The target is a cupin domain protein from Christensenella.

Target sequence: MERQGLNKKAEKGNKMKLLIQDWKDGLIDGVEVQMINEVRPTGDYFDWRPSDIVTKFATNEISGGLVEGRFKPIEYDEVEYHIDAEVFYFVSGEGVMLFCDLREGEAVPESYVMLRVKAGMQISVSPGKAHFVPISTNRSEPVKAAVVSPKMEALMVPLKERAEA

Starting minibinder sequence: SLFREAQRLIDRYIRAMQEIREEGDEELLQLFYELASKLVRGARNMTEDTKEEFRELIADAAEVVEGYEDGSMSREELKRRAREVLAKH

Backbone model:
């Protein structure tokens, strides 16, 4: 049984209500997550906090950007996917991100996962894995992530069943 | 729809690229990446005026990935055909 099926109301029609889930290994196929936390200093004026996540890209022309999600009702009407991996480094705030599977180019509502995201979290999204931008859960502060990826355009997929939390 | 055909083809390219990366053929991987990128751009920017050109791209790109998937093209044939499609479109 899928984990979200245990923690959410099953609804038919135009929307699906989800519980916000904390990361645990295996929660989302095609997604790797790590909290990058270090308890001991590495030098006298800096700390290094390595990640165990290794992301491979199909190209050596790597770019990226910054995404800033503002506070709003947690509602997703679409997801996107890319032909290559995309890595998020959350640097401030807290929020959620939606992930799902695609089947025949359509989102699979039974696969929806509303993931809690926050500063210190690294997320590596595999090629073809549907997701969308973070939404802040703190009305006083946006959630921000640095993004590392090749220069690539998103393919947008509308959701027949809105994802809500 | 033509958009849905493009999505299915893009998914085939994503799968093929993951396999090619495991095989270690960096040139073929880059060529397939460029084809997939054109497919995504075509799908995003599709208009009534560009539909026929996009259909041609879909048909040409489908031939290449099919040749990969069914083993009917050698790696050198795949690279040659991919370059021809990229140059055409």
């Amino acid at each position: 049984m899928e984990r979200q099926g245990l923690n959410k109301k099953a609804e038919k029609g135009n929307k699906m209500k989800l519980l916000i889930q904390d990361w645990k290994d295996g929660l989302i196929d095609g997604v790797e997550v790590q909290m990058i936390n270090e308890v001991r200093p590495t030098g006298d004026y800096f700390d290094w906090r390595p990640s165990d996540i290794v992301t491979k890209f199909a190209t050596n022309e790597i770019s990226g950007g910054l995404v800033e999600g503002r506070f709003k009702p947690i509602e997703y009407d679409e997801v996107e996917y890319h032909i290559d991996a995309e890595v998020f480094y959350f640097v401030s705030g807290e929020g959620v991100m939606l992930f799902c599977d695609l089947r025949e180019g359509e989102a699979v509502p039974e696969s929806y996962v509303m993931l809690r995201v926050k500063a210190g979290m690294q997320i590596s999204v595999s090629p073809g894995k549907a997701h969308f931008v973070p939404i802040s859960t703190n009305r006083s502060e946006p959630v921000k992530a640095a993004v590392v990826s090749p220069k690539m355009e998103a393919l947008m997929v509308p959701l027949k069943e809105r994802a809500e939390a | 729809s033509l958009f849905r055909e493009a999505q299915r083809l893009i998914d085939r390219y994503i799968r093929a690229m993951q396999e090619i990366r495991e095989e270690g053929d960096e040139e073929l991987l880059q060529l397939f990446y460029e084809l997939a990128s054109k497919l995504v751009r075509g799908a995003r920017n599709m208009t009534e005026d560009t539909k026929e050109e996009f259909r041609e791209l879909i048909a040409d790109a489908a031939e290449v990935v099919e040749g990969y998937e069914d083993g009917s093209m050698s790696r050198e044939e795949l690279k040659r055909r991919a370059r021809e499609v990229l140059a055409k479109h």

All structures here are computer models, and every effect on binding is predicted from them rather than measured.

The Q7N variant is predicted to bind the target more avidly than the starting design. In the binder's first helix, Q7 only grazes target Y81, G105 and V157. Asparagine keeps the amide on a shorter side chain, hydrogen bonds to Y81 and rests against Y81 and G105. Elsewhere, binder R8, I10 and A43 gain contacts with target E104, Y81 and L155, respectively, suggesting that the shorter residue lets the surfaces settle together. This variant becomes the baseline, the design on which further substitutions are made.

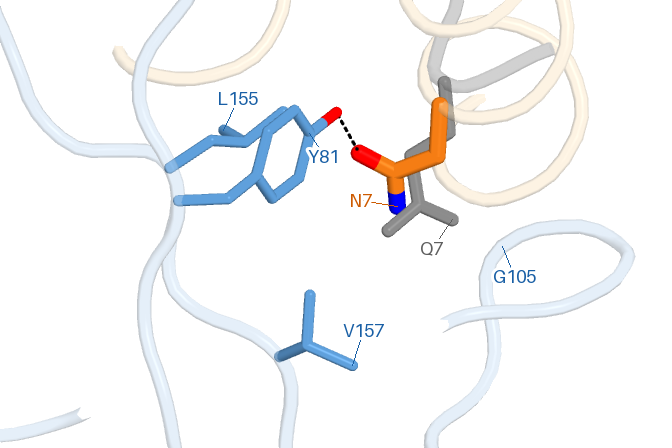
Q7N near target Y81, G105, L155 and V157, with the old side chain in gray, the new one in orange and target residues in blue. Each close-up shows one of several predicted models, with close polar atoms joined by dashes; a bond that most other predictions lack is treated as absent in the text.

R4E is expected to weaken binding. Binder R4, early in helix 1, lies against target E106 and forms a salt bridge with it. Glutamate replaces that attraction with neighboring negative charges, which probably repel. R4 stays.

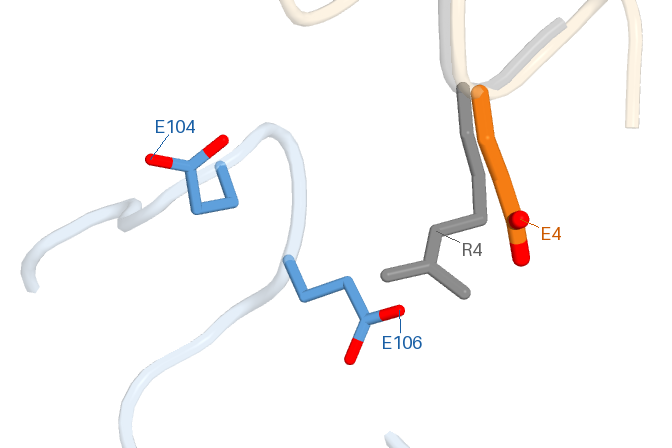
R4E beside target E104 and E106.

Q30L, in helix 2, leaves the modelled binder about as able to bind as the baseline. The glutamine only brushes target A58 and T59, and leucine finds no lasting contact. Binder R4 also loses its packing against target E106, at no evident cost. The substitution is not kept.

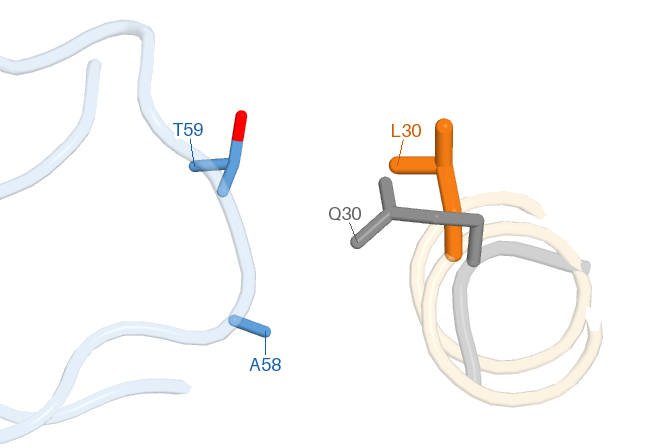
Q30L with target A58 and T59.

Taken alone, R21K in helix 1 is predicted to give binding about as tight as the baseline's. Arginine here scarcely reaches target K56, whereas lysine lies against it and hydrogen bonds to its backbone. Binder Q18 gains contact with target P127, while binder R4 stops packing against target E106. These changes may offset one another, and the baseline stands.

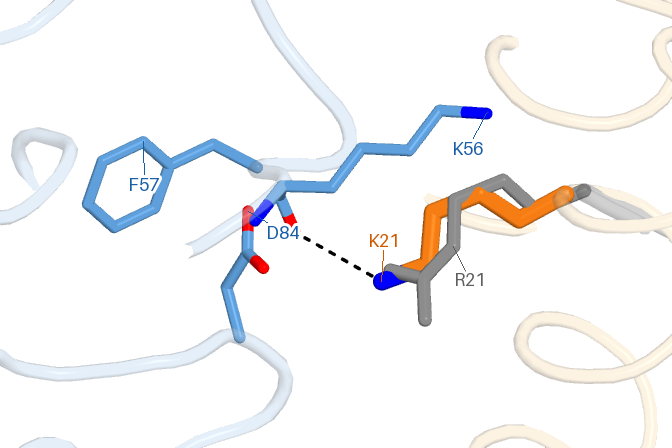
R21K near target K56, F57 and D84.

The L29V variant is expected to bind less avidly than the baseline. At this helix 2 position, both leucine and valine touch target A58, so the contacts do not explain the loss. One possibility is that valine, which branches close to the backbone, suits the helix less well. Leucine is retained.

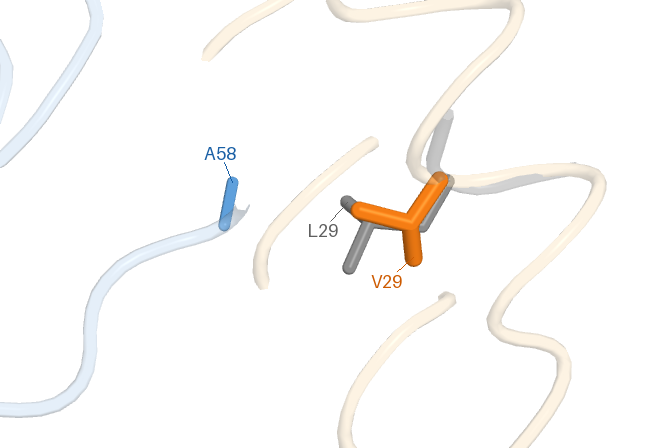
L29V beside target A58.

The prediction for Q30G is that binding stays essentially unchanged. Removing this helix 2 side chain gives up only glancing contact with target A58 and T59. Since leucine is also tolerated, position 30 appears to contribute little to the interface. The baseline keeps Q30.

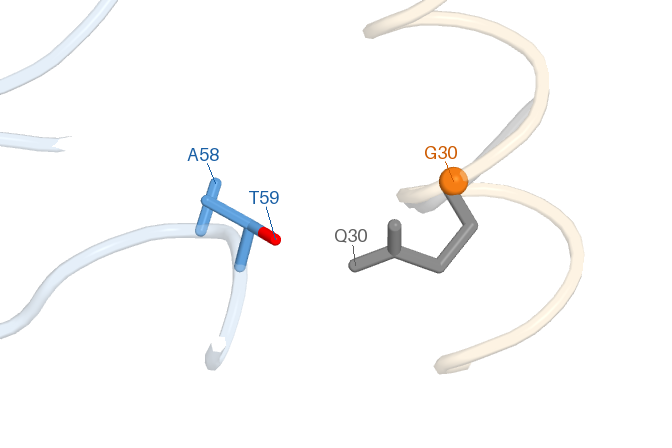
Q30G near target A58 and T59.

R21W is computed to leave the binder about as able to bind as before. The broad tryptophan ring rests on target K56 and A58, where arginine merely skims K56, and binder Y33 gains a hydrogen bond to target D84. Added contact need not bring a net benefit, and tryptophan is not adopted.

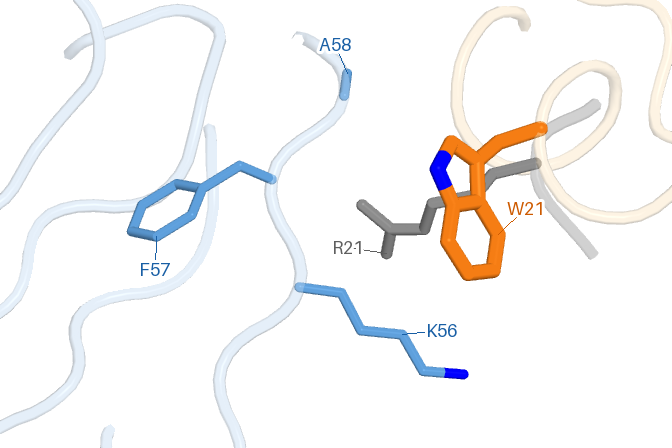
R21W with target K56, F57 and A58.

On its own, V40H is predicted to make binding far weaker than the baseline's. Binder V40, in helix 2, sits against target E153. Histidine reaches target Y81, I83, E153, A154 and L155 and hydrogen bonds to the backbones of Y81 and L155, while binder R4 loses its packing against target E106. Burying a larger, polar ring here may cost more in crowding and lost hydration than the new bonds repay. V40 stays.

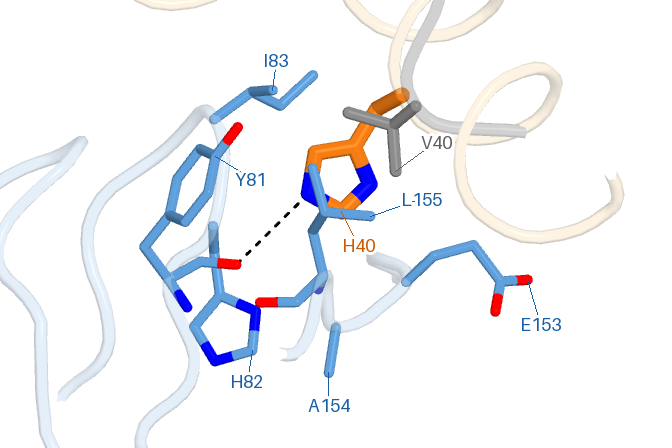
V40H among target Y81, H82, I83, E153, A154 and L155.

The L29E variant is expected to bind about as well as the baseline. Glutamate touches target A58 just as leucine does, perhaps through the nonpolar stem of its side chain. Set beside the valine result, this suggests that reach or compatibility with the helix matters more here than hydrophobicity. The baseline is unchanged.

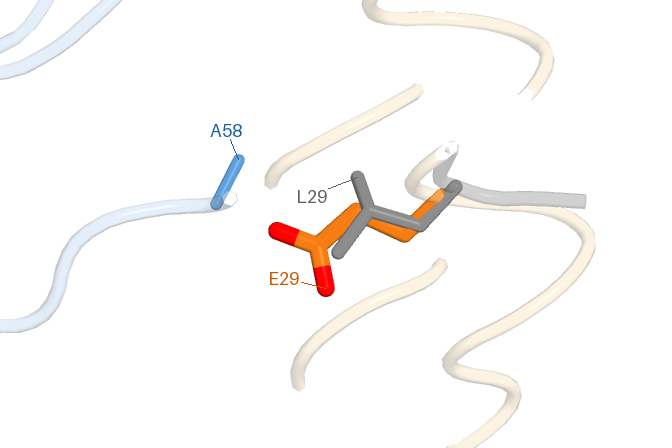
L29E next to target A58.

I14A is predicted to weaken binding greatly. From the middle of helix 1, I14 nestles against target Y81, I83 and P127, a largely nonpolar patch. With alanine, the model finds no reliable bound arrangement, so no new contacts can be described. A methyl group is presumably too small to anchor the binder on this patch, and isoleucine is retained.

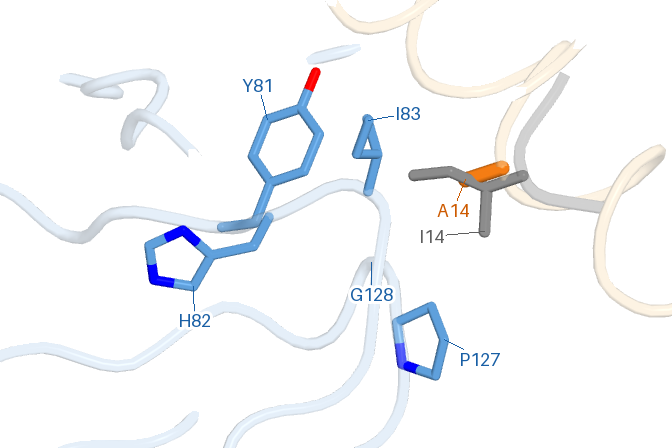
I14A with target Y81, H82, I83, P127 and G128.

R21Q leaves the modelled binder better able to bind the target. In place of arginine's faint touch on target K56, glutamine packs against that residue and hydrogen bonds to the backbone of target F57. Losing a positive charge near a lysine could help, but uncharged tryptophan brings no gain, so the placement of the amide seems the better explanation. R21Q joins Q7N in the baseline.

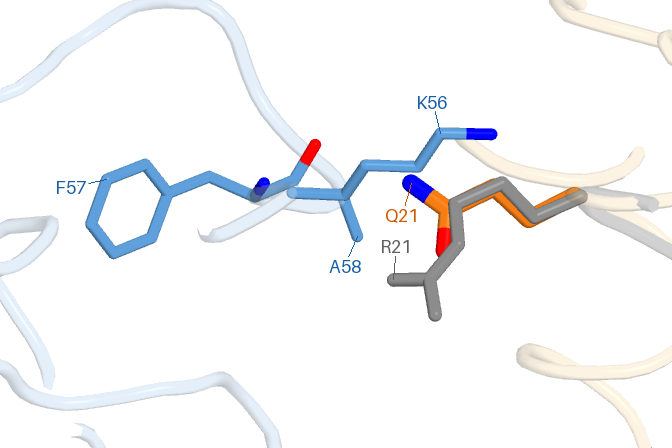
R21Q beside target K56, F57 and A58.

Taken alone, I14V is expected to make binding less tight than in this new baseline. Valine, one carbon smaller than isoleucine, still meets target I83 and P127 but no longer packs against Y81. With the larger loss for alanine, this suggests that binder position 14 needs enough bulk to span the whole patch. I14 stays.

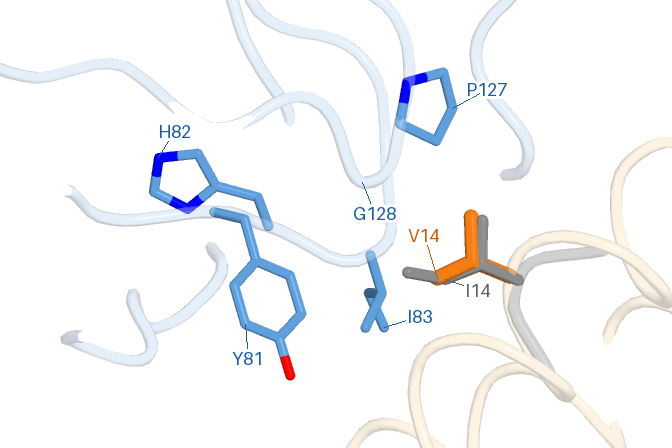
I14V among target Y81, H82, I83, P127 and G128.

The D11L variant is predicted to bind more avidly than the baseline. Binder D11, in helix 1, has no stable partner on the target, whereas leucine lies against target Y81 and L102. A nonpolar side chain plausibly suits these aromatic and aliphatic neighbors better than a carboxylate does. Nearby, binder R4 gains a hydrogen bond to the backbone of target E104, and binder N7 gains packing and a backbone hydrogen bond at target G105. D11L is carried forward with Q7N and R21Q.

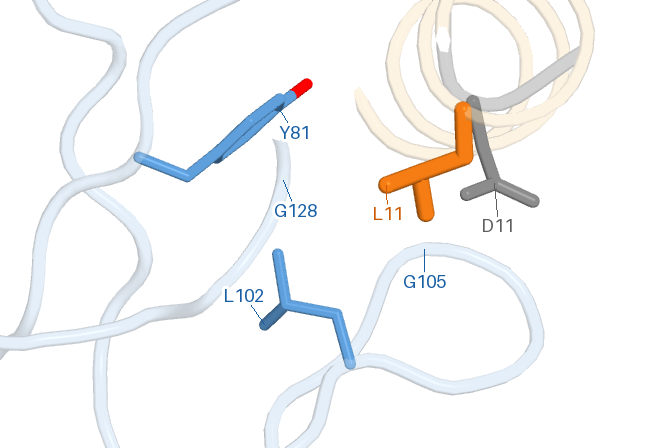
D11L near target Y81, L102, G105 and G128.

The expectation for A43Y is weaker binding. Alanine and tyrosine both contact target L155 from helix 2, so the ring adds no new partner. Binder I10 gains contact with L155, but binder F3 loses it, and binder R4 loses both its hydrogen bond to target E104 and its packing against E106. The extra bulk may displace the start of helix 1. Alanine is retained.

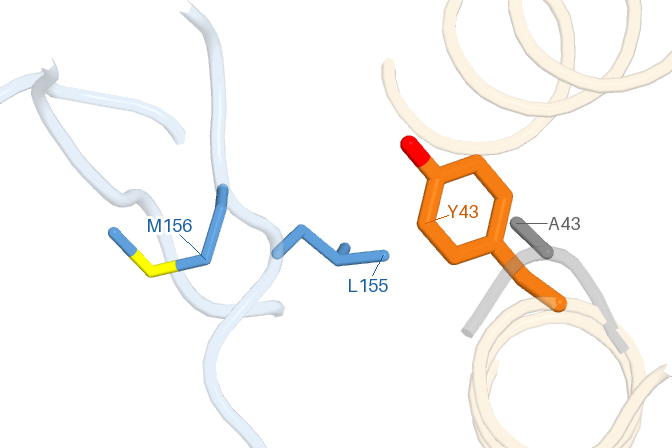
A43Y beside target L155 and M156.

V40E is computed to leave the binder less able to bind. In the current baseline, valine rests on target E153 and L155. Glutamate keeps both, adds target I83 and M152, and hydrogen bonds to the E153 backbone. In helix 1, F3 shifts from target L155 to M156, I10 picks up L155, and R4 and N7 lose their bonds to the target backbone. As with histidine, a larger polar residue seems to disturb the fit, here also bringing an acid near target E153. V40 stays.

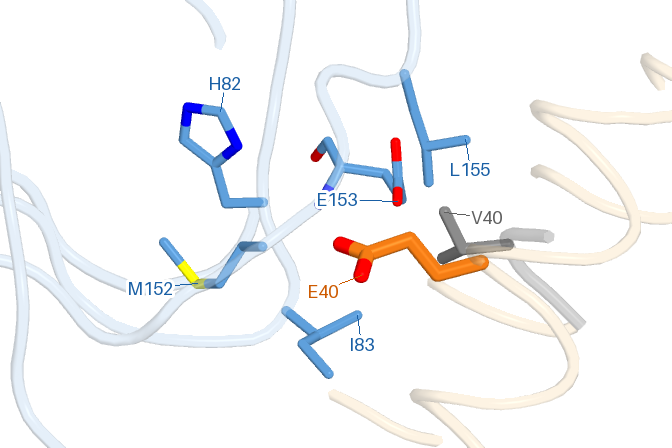
V40E among target H82, I83, M152, E153 and L155.

By itself, S37W is predicted to loosen binding relative to the baseline. The small helix 2 serine hardly meets target I83, while tryptophan lies against I83 and M152. These contacts do not account for the loss, although the ring may be awkward to accommodate. Serine is kept.

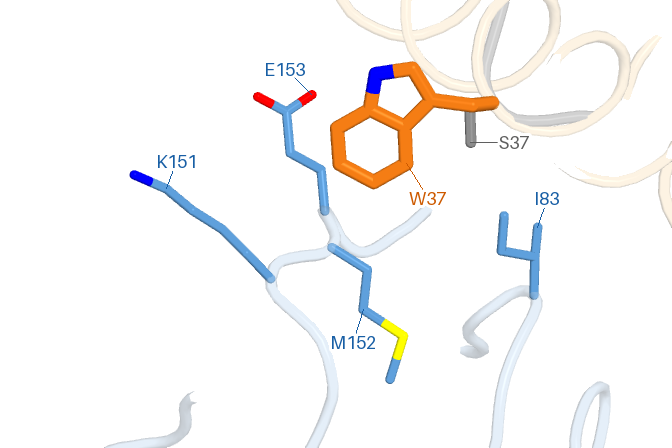
S37W with target I83, K151, M152 and E153.

The L29A variant is expected to bind less avidly than the baseline. Alanine gives up leucine's contact with target A58. Further along helix 2, Y33 loses contact with target T59, and R41 loses its salt bridge to target E153. A longer side chain at position 29 may help seat this helix, so L29 stays.

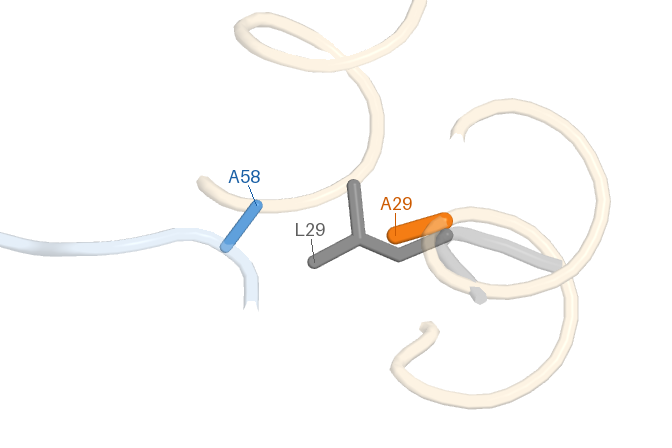
L29A near target A58.

The best design overall combines Q7N, D11L and R21Q. It is predicted to bind far better than the starting design, and its interface is modelled with confidence.

Final sequence: SLFREANRLILRYIRAMQEIQEEGDEELLQLFYELASKLVRGARNMTEDTKEEFRELIADAAEVVEGYEDGSMSREELKRRAREVLAKH

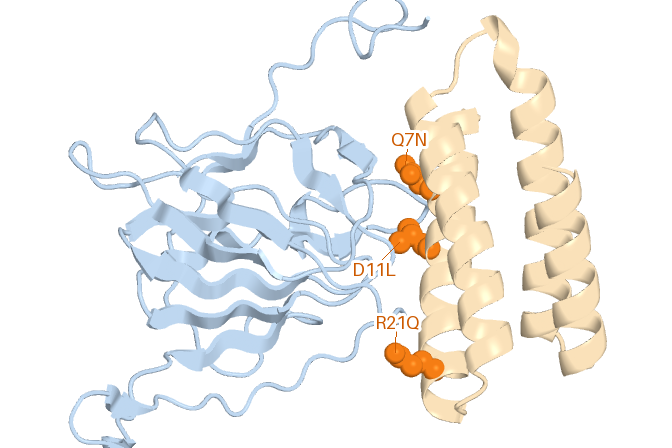
The whole final complex, with the target in pale blue, the binder in pale orange and the side chains that differ from the start as orange spheres.

For this target, the predictions favor a nonpolar center on binder helix 1, with I10, L11 and especially I14 covering the surface formed by target Y81, I83, L102 and P127. Around it they favor well-placed polar groups: asparagine at binder position 7 for target Y81 and G105, glutamine at 21 for the backbone of target F57, and arginine at 4 opposite target E106.

On helix 2, the predictions favor compact side chains at 37, 40 and 43, and leucine or glutamate at 29, while position 30 appears tolerant. Binder F3, Y33, R41 and R44 also contribute contacts, the last two through salt bridges to target E153, but no variant tests them. The changes to avoid are shrinking I14, shortening L29 to valine or alanine, placing an acid at 4 or 40, and putting bulky rings at 37, 40 or 43, even when they touch more of the target.